Researcher: The target is a bacterial DUF1499 domain-containing protein: MSPPIRTRNASIRSSATIACAIALAACAGPVPTDLGVRDSRLAPCPASPNCVASDADDTEHAIAPLVFDGNADDAWRAAREATAALPRTQIVDEAPGYLRAESRSALFGFVDDLELQLRTDEGTIAVRSASRVGYSDLGVNRGRVEALRSLFGHGLE

The starting design is a 67-residue minibinder: MSEELKRKAYELMKEIEILAEKYGIKEVRKYNEEFRRLLEEGKLNVLIEMLEDLKKEIEKKIKKKKR

Modelled complex:
Amino acid sequence: MSPPIRTRNASIRSSATIACAIALAACAGPVPTDLGVRDSRLAPCPASPNCVASDADDTEHAIAPLVFDGNADDAWRAAREATAALPRTQIVDEAPGYLRAESRSALFGFVDDLELQLRTDEGTIAVRSASRVGYSDLGVNRGRVEALRSLFGHGLE
Amino acid sequence: MSEELKRKAYELMKEIEILAEKYGIKEVRKYNEEFRRLLEEGKLNVLIEMLEDLKKEIEKKIKKKKR
């Protein structure tokens, strides 16, 4: 597991540095276990409103997928580039037709997970954006997907 | 008890973060470690009180900048 602090080698001193590193994890939250593609879909949103998903049917969680009508490889490349261009967002997992990125808030280090899944037969890229901790996100996940949509559209032009 | 308070604390932190980023208010960073520690230790009533006070200070600064 993580090594205990009591390893006996004194760091030079002190201390505040180690506490800072440990404290950052509290707002990030653990990596959810249900990320990824299951049964050809992204995970459903939980009951809390801090999730939007293009696979959701209810108004609170639903959001439009990314839509394209041209080459799927070009669309996927544009979506990947759009994801990497979002503020404080890093792609951390990729597979054919799937990616997950972590968007980290600037001050407290809250992490939201953004997932994209290519659906070539539908001409869409499914999206899911969800916070790891908390209940309300004050519209942040929906805003992120709309920013992604705008960047994606420009990348196809 | 603690889940409701935790939700309130997270919501206040997210509100503060949105306001501070939108209006370029950086002083929140000096409290980051104390807030995170209070959250980890479960001292949620203390944390919420401090967050509410900070939110009010941020809101006052925003009003002054709008003039």

How does it sit?

Modeller: Every structure here, and every gain, loss or lack of change, is computed rather than measured. Binder helices 1 and 2 meet the target's S105–F110 stretch. Binder E17 hydrogen-bonds to target S105 and the backbone of A106, L107 and F108. Around it, binder M13 and F35 rest against target F108, V28 touches target L107, and E21 forms a salt bridge with target R88. Helix 1 also reaches the target's V133–L138 loop.

Researcher: What do E17I in helix 1 and R36Y in helix 2 do?

Modeller: Together they are predicted to weaken binding. I17 still touches target L107 and F108 but cannot make glutamate's hydrogen bonds. Y36 bonds to the target backbone at F108 and G109 instead of L107. Lost polar contacts may be the cost, though neither mutation is isolated.

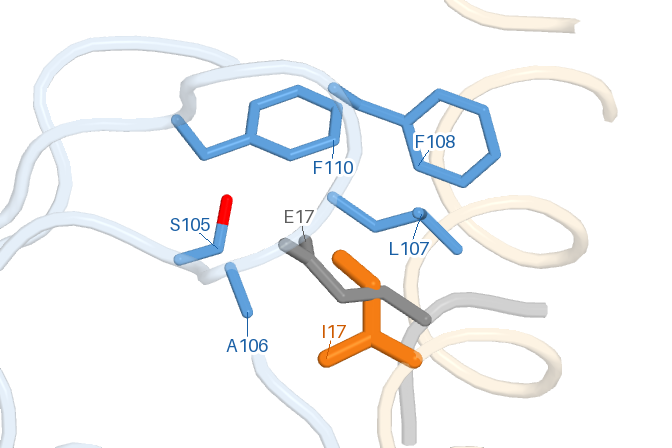
E17I, with the old side chain gray, the new one orange, and target S105, A106, L107, F108 and F110 blue. The close-ups each come from a single predicted structure, whose polar contacts are dashed; some don't hold up in repeat predictions, and the text doesn't count them.

Researcher: And E17D alone?

Modeller: Predicted affinity rises, making this the running best. Aspartate keeps the hydrogen bonds to target S105 and the A106–F108 backbone. The shorter acid may hold them with less flexibility to give up, but the contacts themselves show no difference.

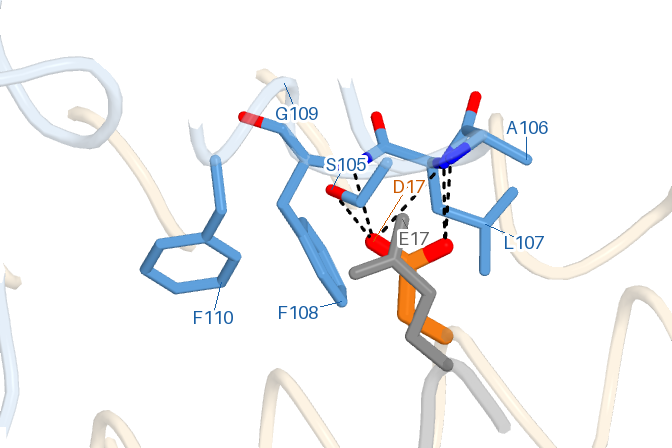
E17D beside target S105 through F110.

Researcher: What about M13R with V28M?

Modeller: The modelled interaction gets much weaker. M13 lay against target F108 and F110, and V28 against target L107, but the variant cannot be placed reliably. Added charge or bulk may suit this hydrophobic patch poorly.

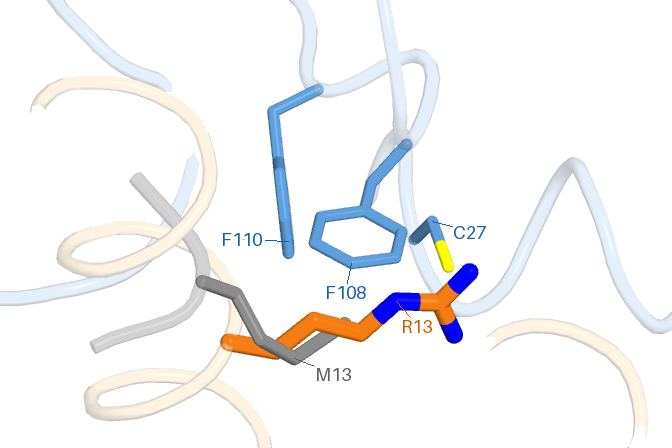
M13R with target C27, F108 and F110.

Researcher: How do E11N, F35Q and K65M fare?

Modeller: This variant underperforms in silico. N11 bonds to the backbone of target Y135 as well as S136, but Q35 only grazes target F108, where phenylalanine packed. Binder position 65, in helix 3, makes no lasting contact. Lost aromatic packing is one plausible cause.

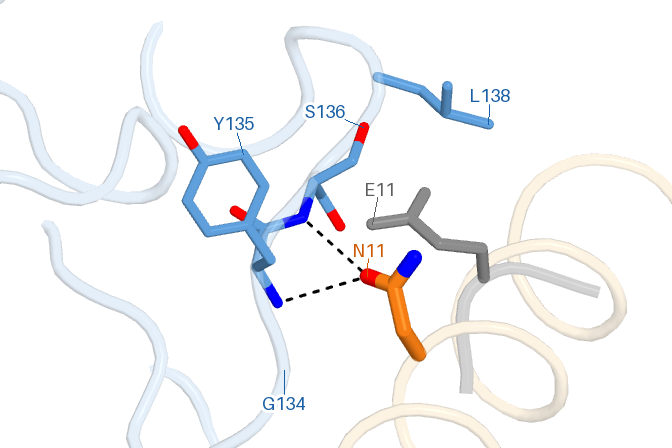
E11N with target G134, Y135, S136 and L138.

Researcher: What happens with A20M in helix 1?

Modeller: Predicted affinity falls. Alanine hardly reached target L107, while methionine lies against both A106 and L107. The added contact doesn't explain the decline.

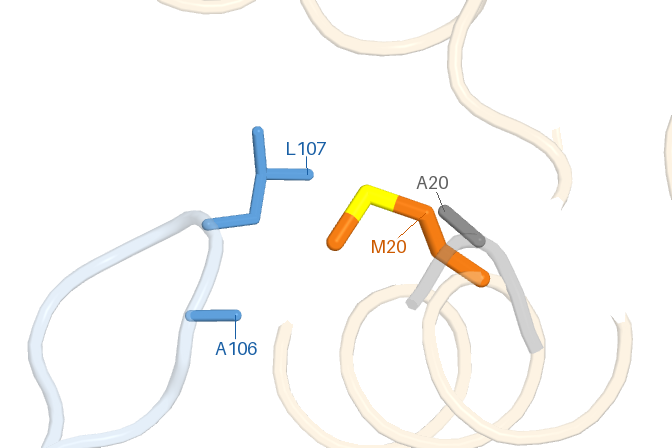
A20M beside target A106 and L107.

Researcher: And R7I, D17S and N32L together?

Modeller: They are predicted to weaken binding greatly, and no dependable arrangement emerges. Previously, R7 touched target Y135, while D17 and N32 both hydrogen-bonded to the target's L107 backbone. Disturbing that network could be responsible, but the mutations cannot be separated here.

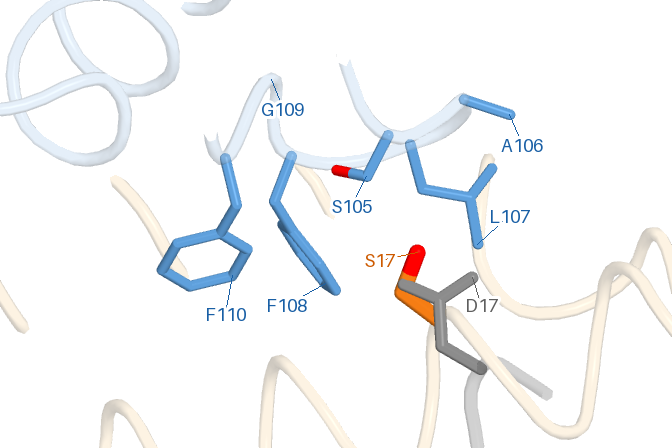
D17S with target S105 through F110.

Researcher: What does E11D do?

Modeller: The variant is predicted to bind more tightly and becomes the running best, carrying E17D too. Glutamate bonded to the backbone of target S136; aspartate also engages that of Y135. The shorter side chain seems to position its carboxylate better against this loop.

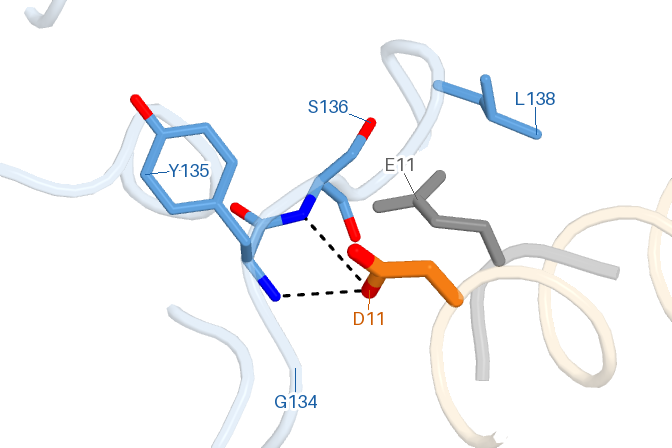
E11D beside target G134, Y135, S136 and L138.

Researcher: How about R7Q, D11T and F35N?

Modeller: The modelled interaction gets weaker, and the binder shifts. Q7 trades packing against target Y135 for a bond to the G134 backbone, T11 loses the bond to target S136, and N35 scarcely reaches target F108. Binder K14 gains a salt bridge to target D112, apparently without making up the difference.

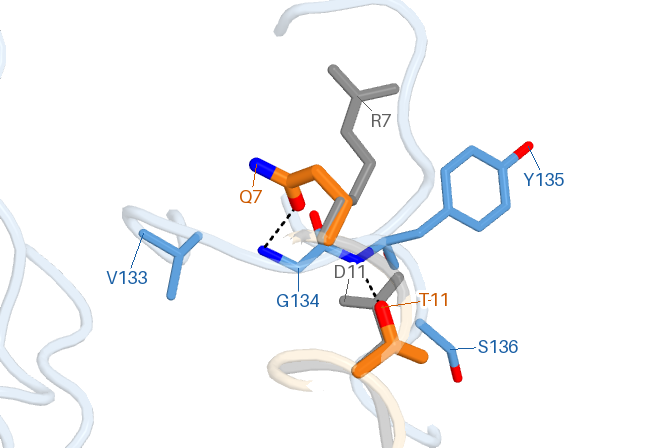
D11T and R7Q near target V133 through S136, with the old binder overlaid on the new pose.

Researcher: And I18F?

Modeller: Predicted affinity is about unchanged, so the mutation is not kept. Both side chains meet target L138 and V140, suggesting that this patch accepts either hydrophobic shape.

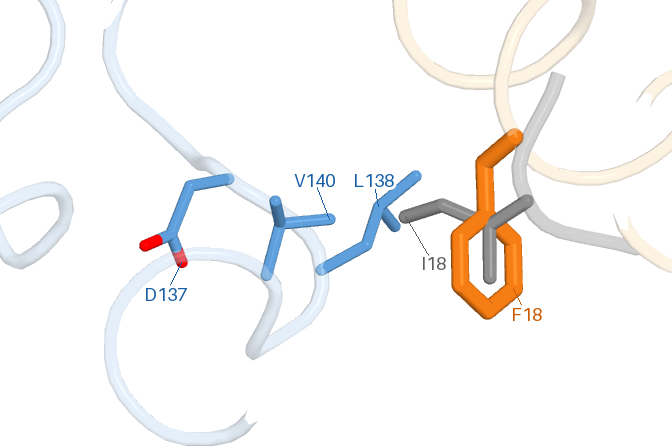
I18F with target D137, L138 and V140.

Researcher: What follows from K30P?

Modeller: It is predicted to weaken binding. Neither residue has a stable contact with the target, although binder E21 loses touch with target A106. Proline lacks a backbone amide hydrogen and may distort helix 2.

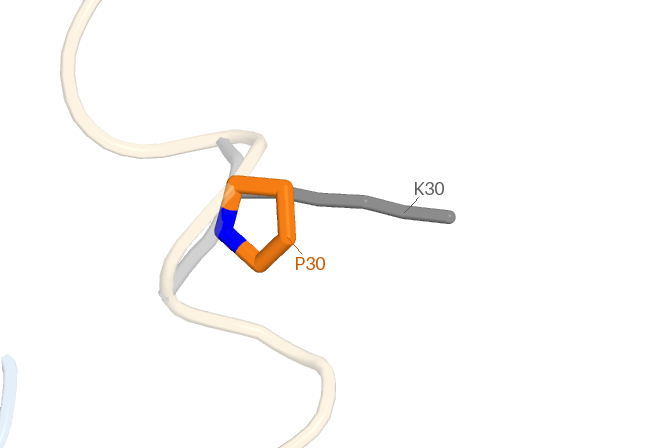
K30P, with the old binder overlaid on the new pose and no target residue near enough to draw.

Researcher: What about R7I with N32R?

Modeller: The pair outperforms in silico, and both join the running best. I7 lies against target G134 as well as Y135. R32 keeps asparagine's bond to the target's L107 backbone and its contact with F108. A snugger fit along the loop may help, but either mutation could supply the gain.

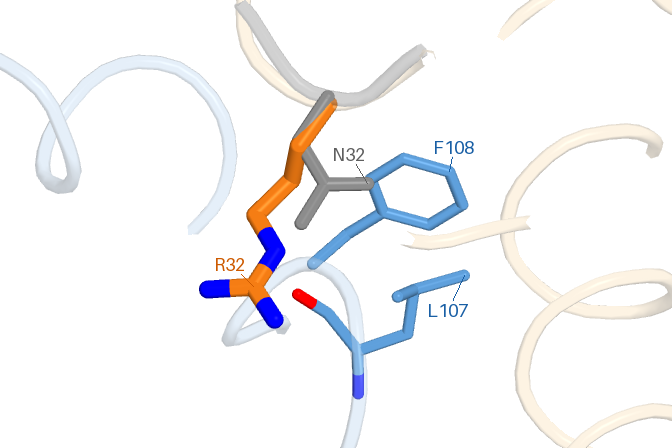
N32R beside target L107 and F108, with the old binder overlaid on the new pose.

Researcher: And D11M?

Modeller: Predicted affinity falls sharply. Methionine touches target G134, Y135 and S136 but gives up aspartate's backbone hydrogen bonds, and binder I7 and Y10 lose contacts with the same loop. Nonpolar packing appears to be a poor substitute here.

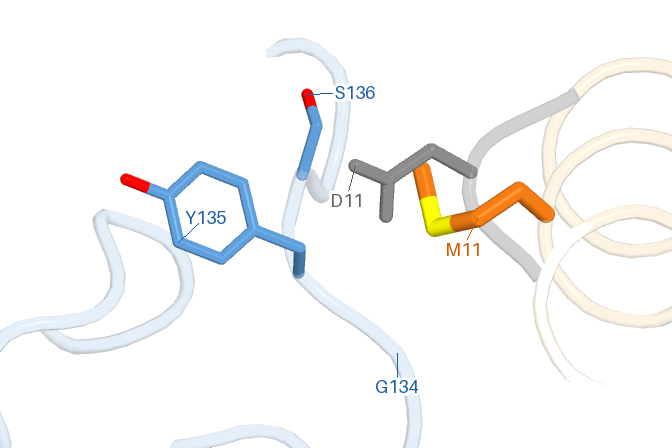
D11M with target G134, Y135 and S136.

Researcher: How does D17L compare?

Modeller: That variant is predicted to bind far more weakly. Leucine still meets target L107 and F108, but the hydrogen bonds vanish, as does binder E21's salt bridge to target R88. Leucine resembles aspartate in shape, so the carboxylate is probably what matters.

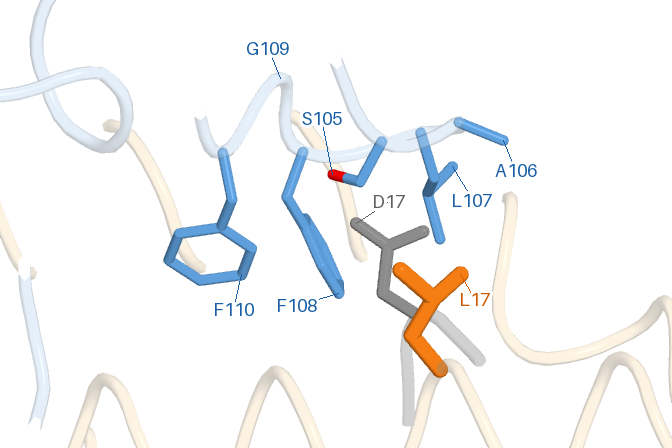
D17L beside target S105 through F110.

Researcher: What about reversing a charge with R29D?

Modeller: The modelled interaction holds roughly steady, and R29 stays. Either residue rests against target L107, so charge seems to matter little at this helix 2 position.

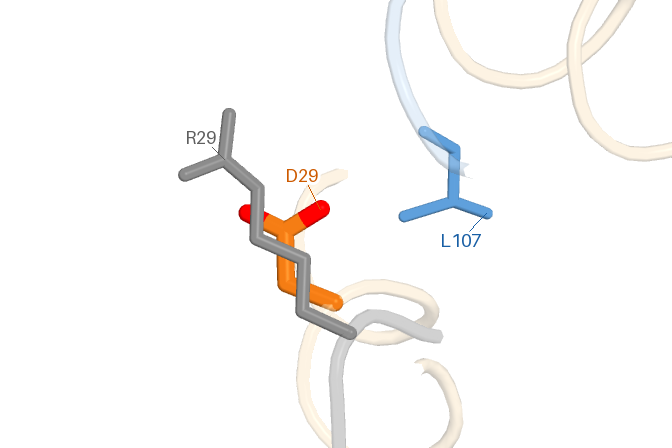
R29D next to target L107.

Researcher: And E21D?

Modeller: Predicted affinity barely moves, so E21 remains. Aspartate preserves the salt bridge to target R88 and the contact with A106. The flexible arginine can presumably reach either acid.

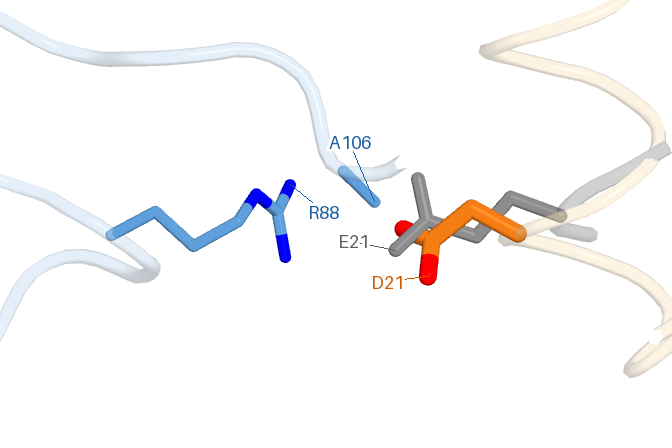
E21D with target R88 and A106.

Researcher: What does E40R do?

Modeller: It performs about equally in silico and is not carried forward. Glutamate brushed target A26, whereas arginine leans on target A23. This part of helix 2 looks peripheral.

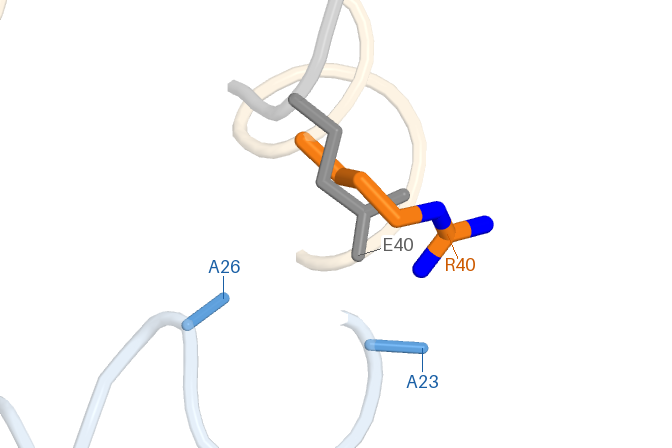
E40R near target A23 and A26.

Researcher: How about M13F with K14V?

Modeller: They are predicted to weaken binding severely. F13 retains contact with target F108 and F110. V14 still touches target F110 but loses lysine's packing and backbone bond at target V133. That loss may loosen the loop contacts, though the bulkier F13 could also contribute.

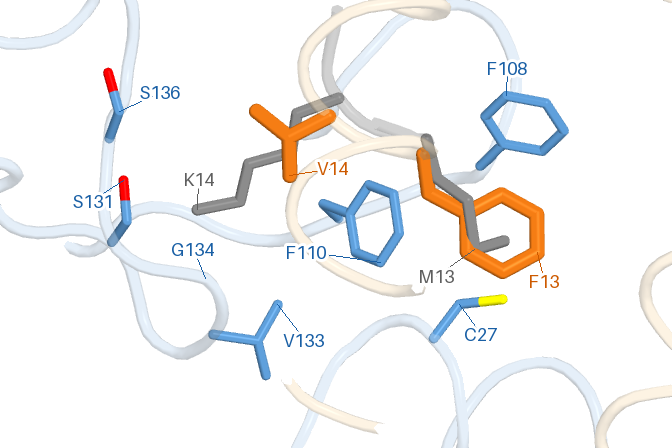
K14V and M13F with target residues including F108, F110 and V133.

Researcher: And Y10Q, I18F and L51A?

Modeller: They are predicted to strengthen binding, and all are kept. Q10 retains tyrosine's contacts with target F110 and V133 while adding a bond to the G134 backbone, and binder K14 gains one to target S136. F18 meets target L138 and V140 as isoleucine did, and binder position 51 in helix 3 has no persistent target contact. I18F alone was neutral in an earlier background, which hints at the other mutations or the combination.

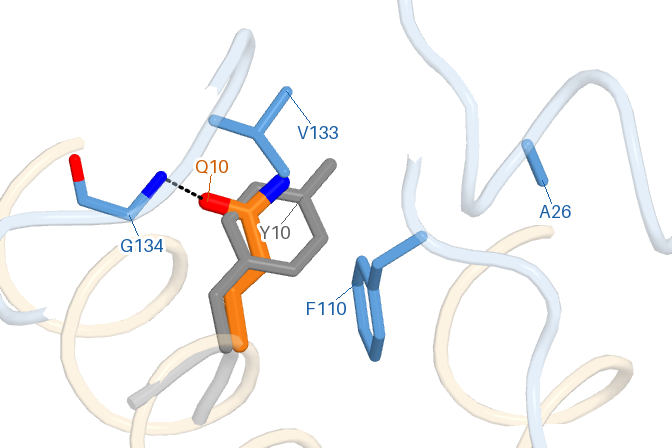
Y10Q with target A26, F110, V133 and G134.

Researcher: Which design is best overall?

Modeller: The one carrying R7I, Y10Q, E11D, E17D, I18F, N32R and L51A. It is predicted to bind far more tightly than the start, with a confidently modelled interface. Its sequence is: MSEELKIKAQDLMKEIDFLAEKYGIKEVRKYREEFRRLLEEGKLNVLIEMAEDLKKEIEKKIKKKKR

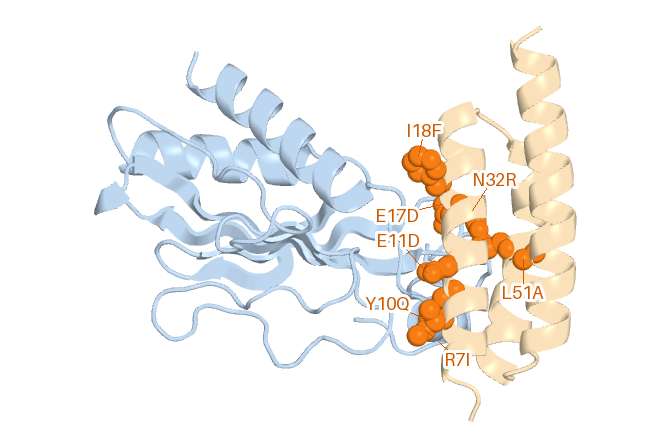
The final complex, with the target pale blue, the binder pale orange, and side chains that differ from the start as orange spheres.

Researcher: What does this target want from a binder?

Modeller: The predictions favor short acids facing its loop backbones: binder D17 at target S105–F108, and binder D11 at target Y135 and S136. At both positions, aspartate outperforms glutamate in silico, and a lone hydrophobic replacement lowers predicted affinity sharply.

Around these, they favor hydrophobic M13, V28 and F35 against target L107, F108 and F110, and K14 reaching the target's V133 backbone. That evidence comes from combined mutations, as does the support for binder I7, Q10 and R32. Binder position 18 accepts isoleucine or phenylalanine, 21 takes either acid, and 29 and 40 tolerate charge reversal.

The predictions argue against proline within helix 2, methionine in place of the small A20, and above all trading the aspartates' hydrogen bonds for hydrophobic contact.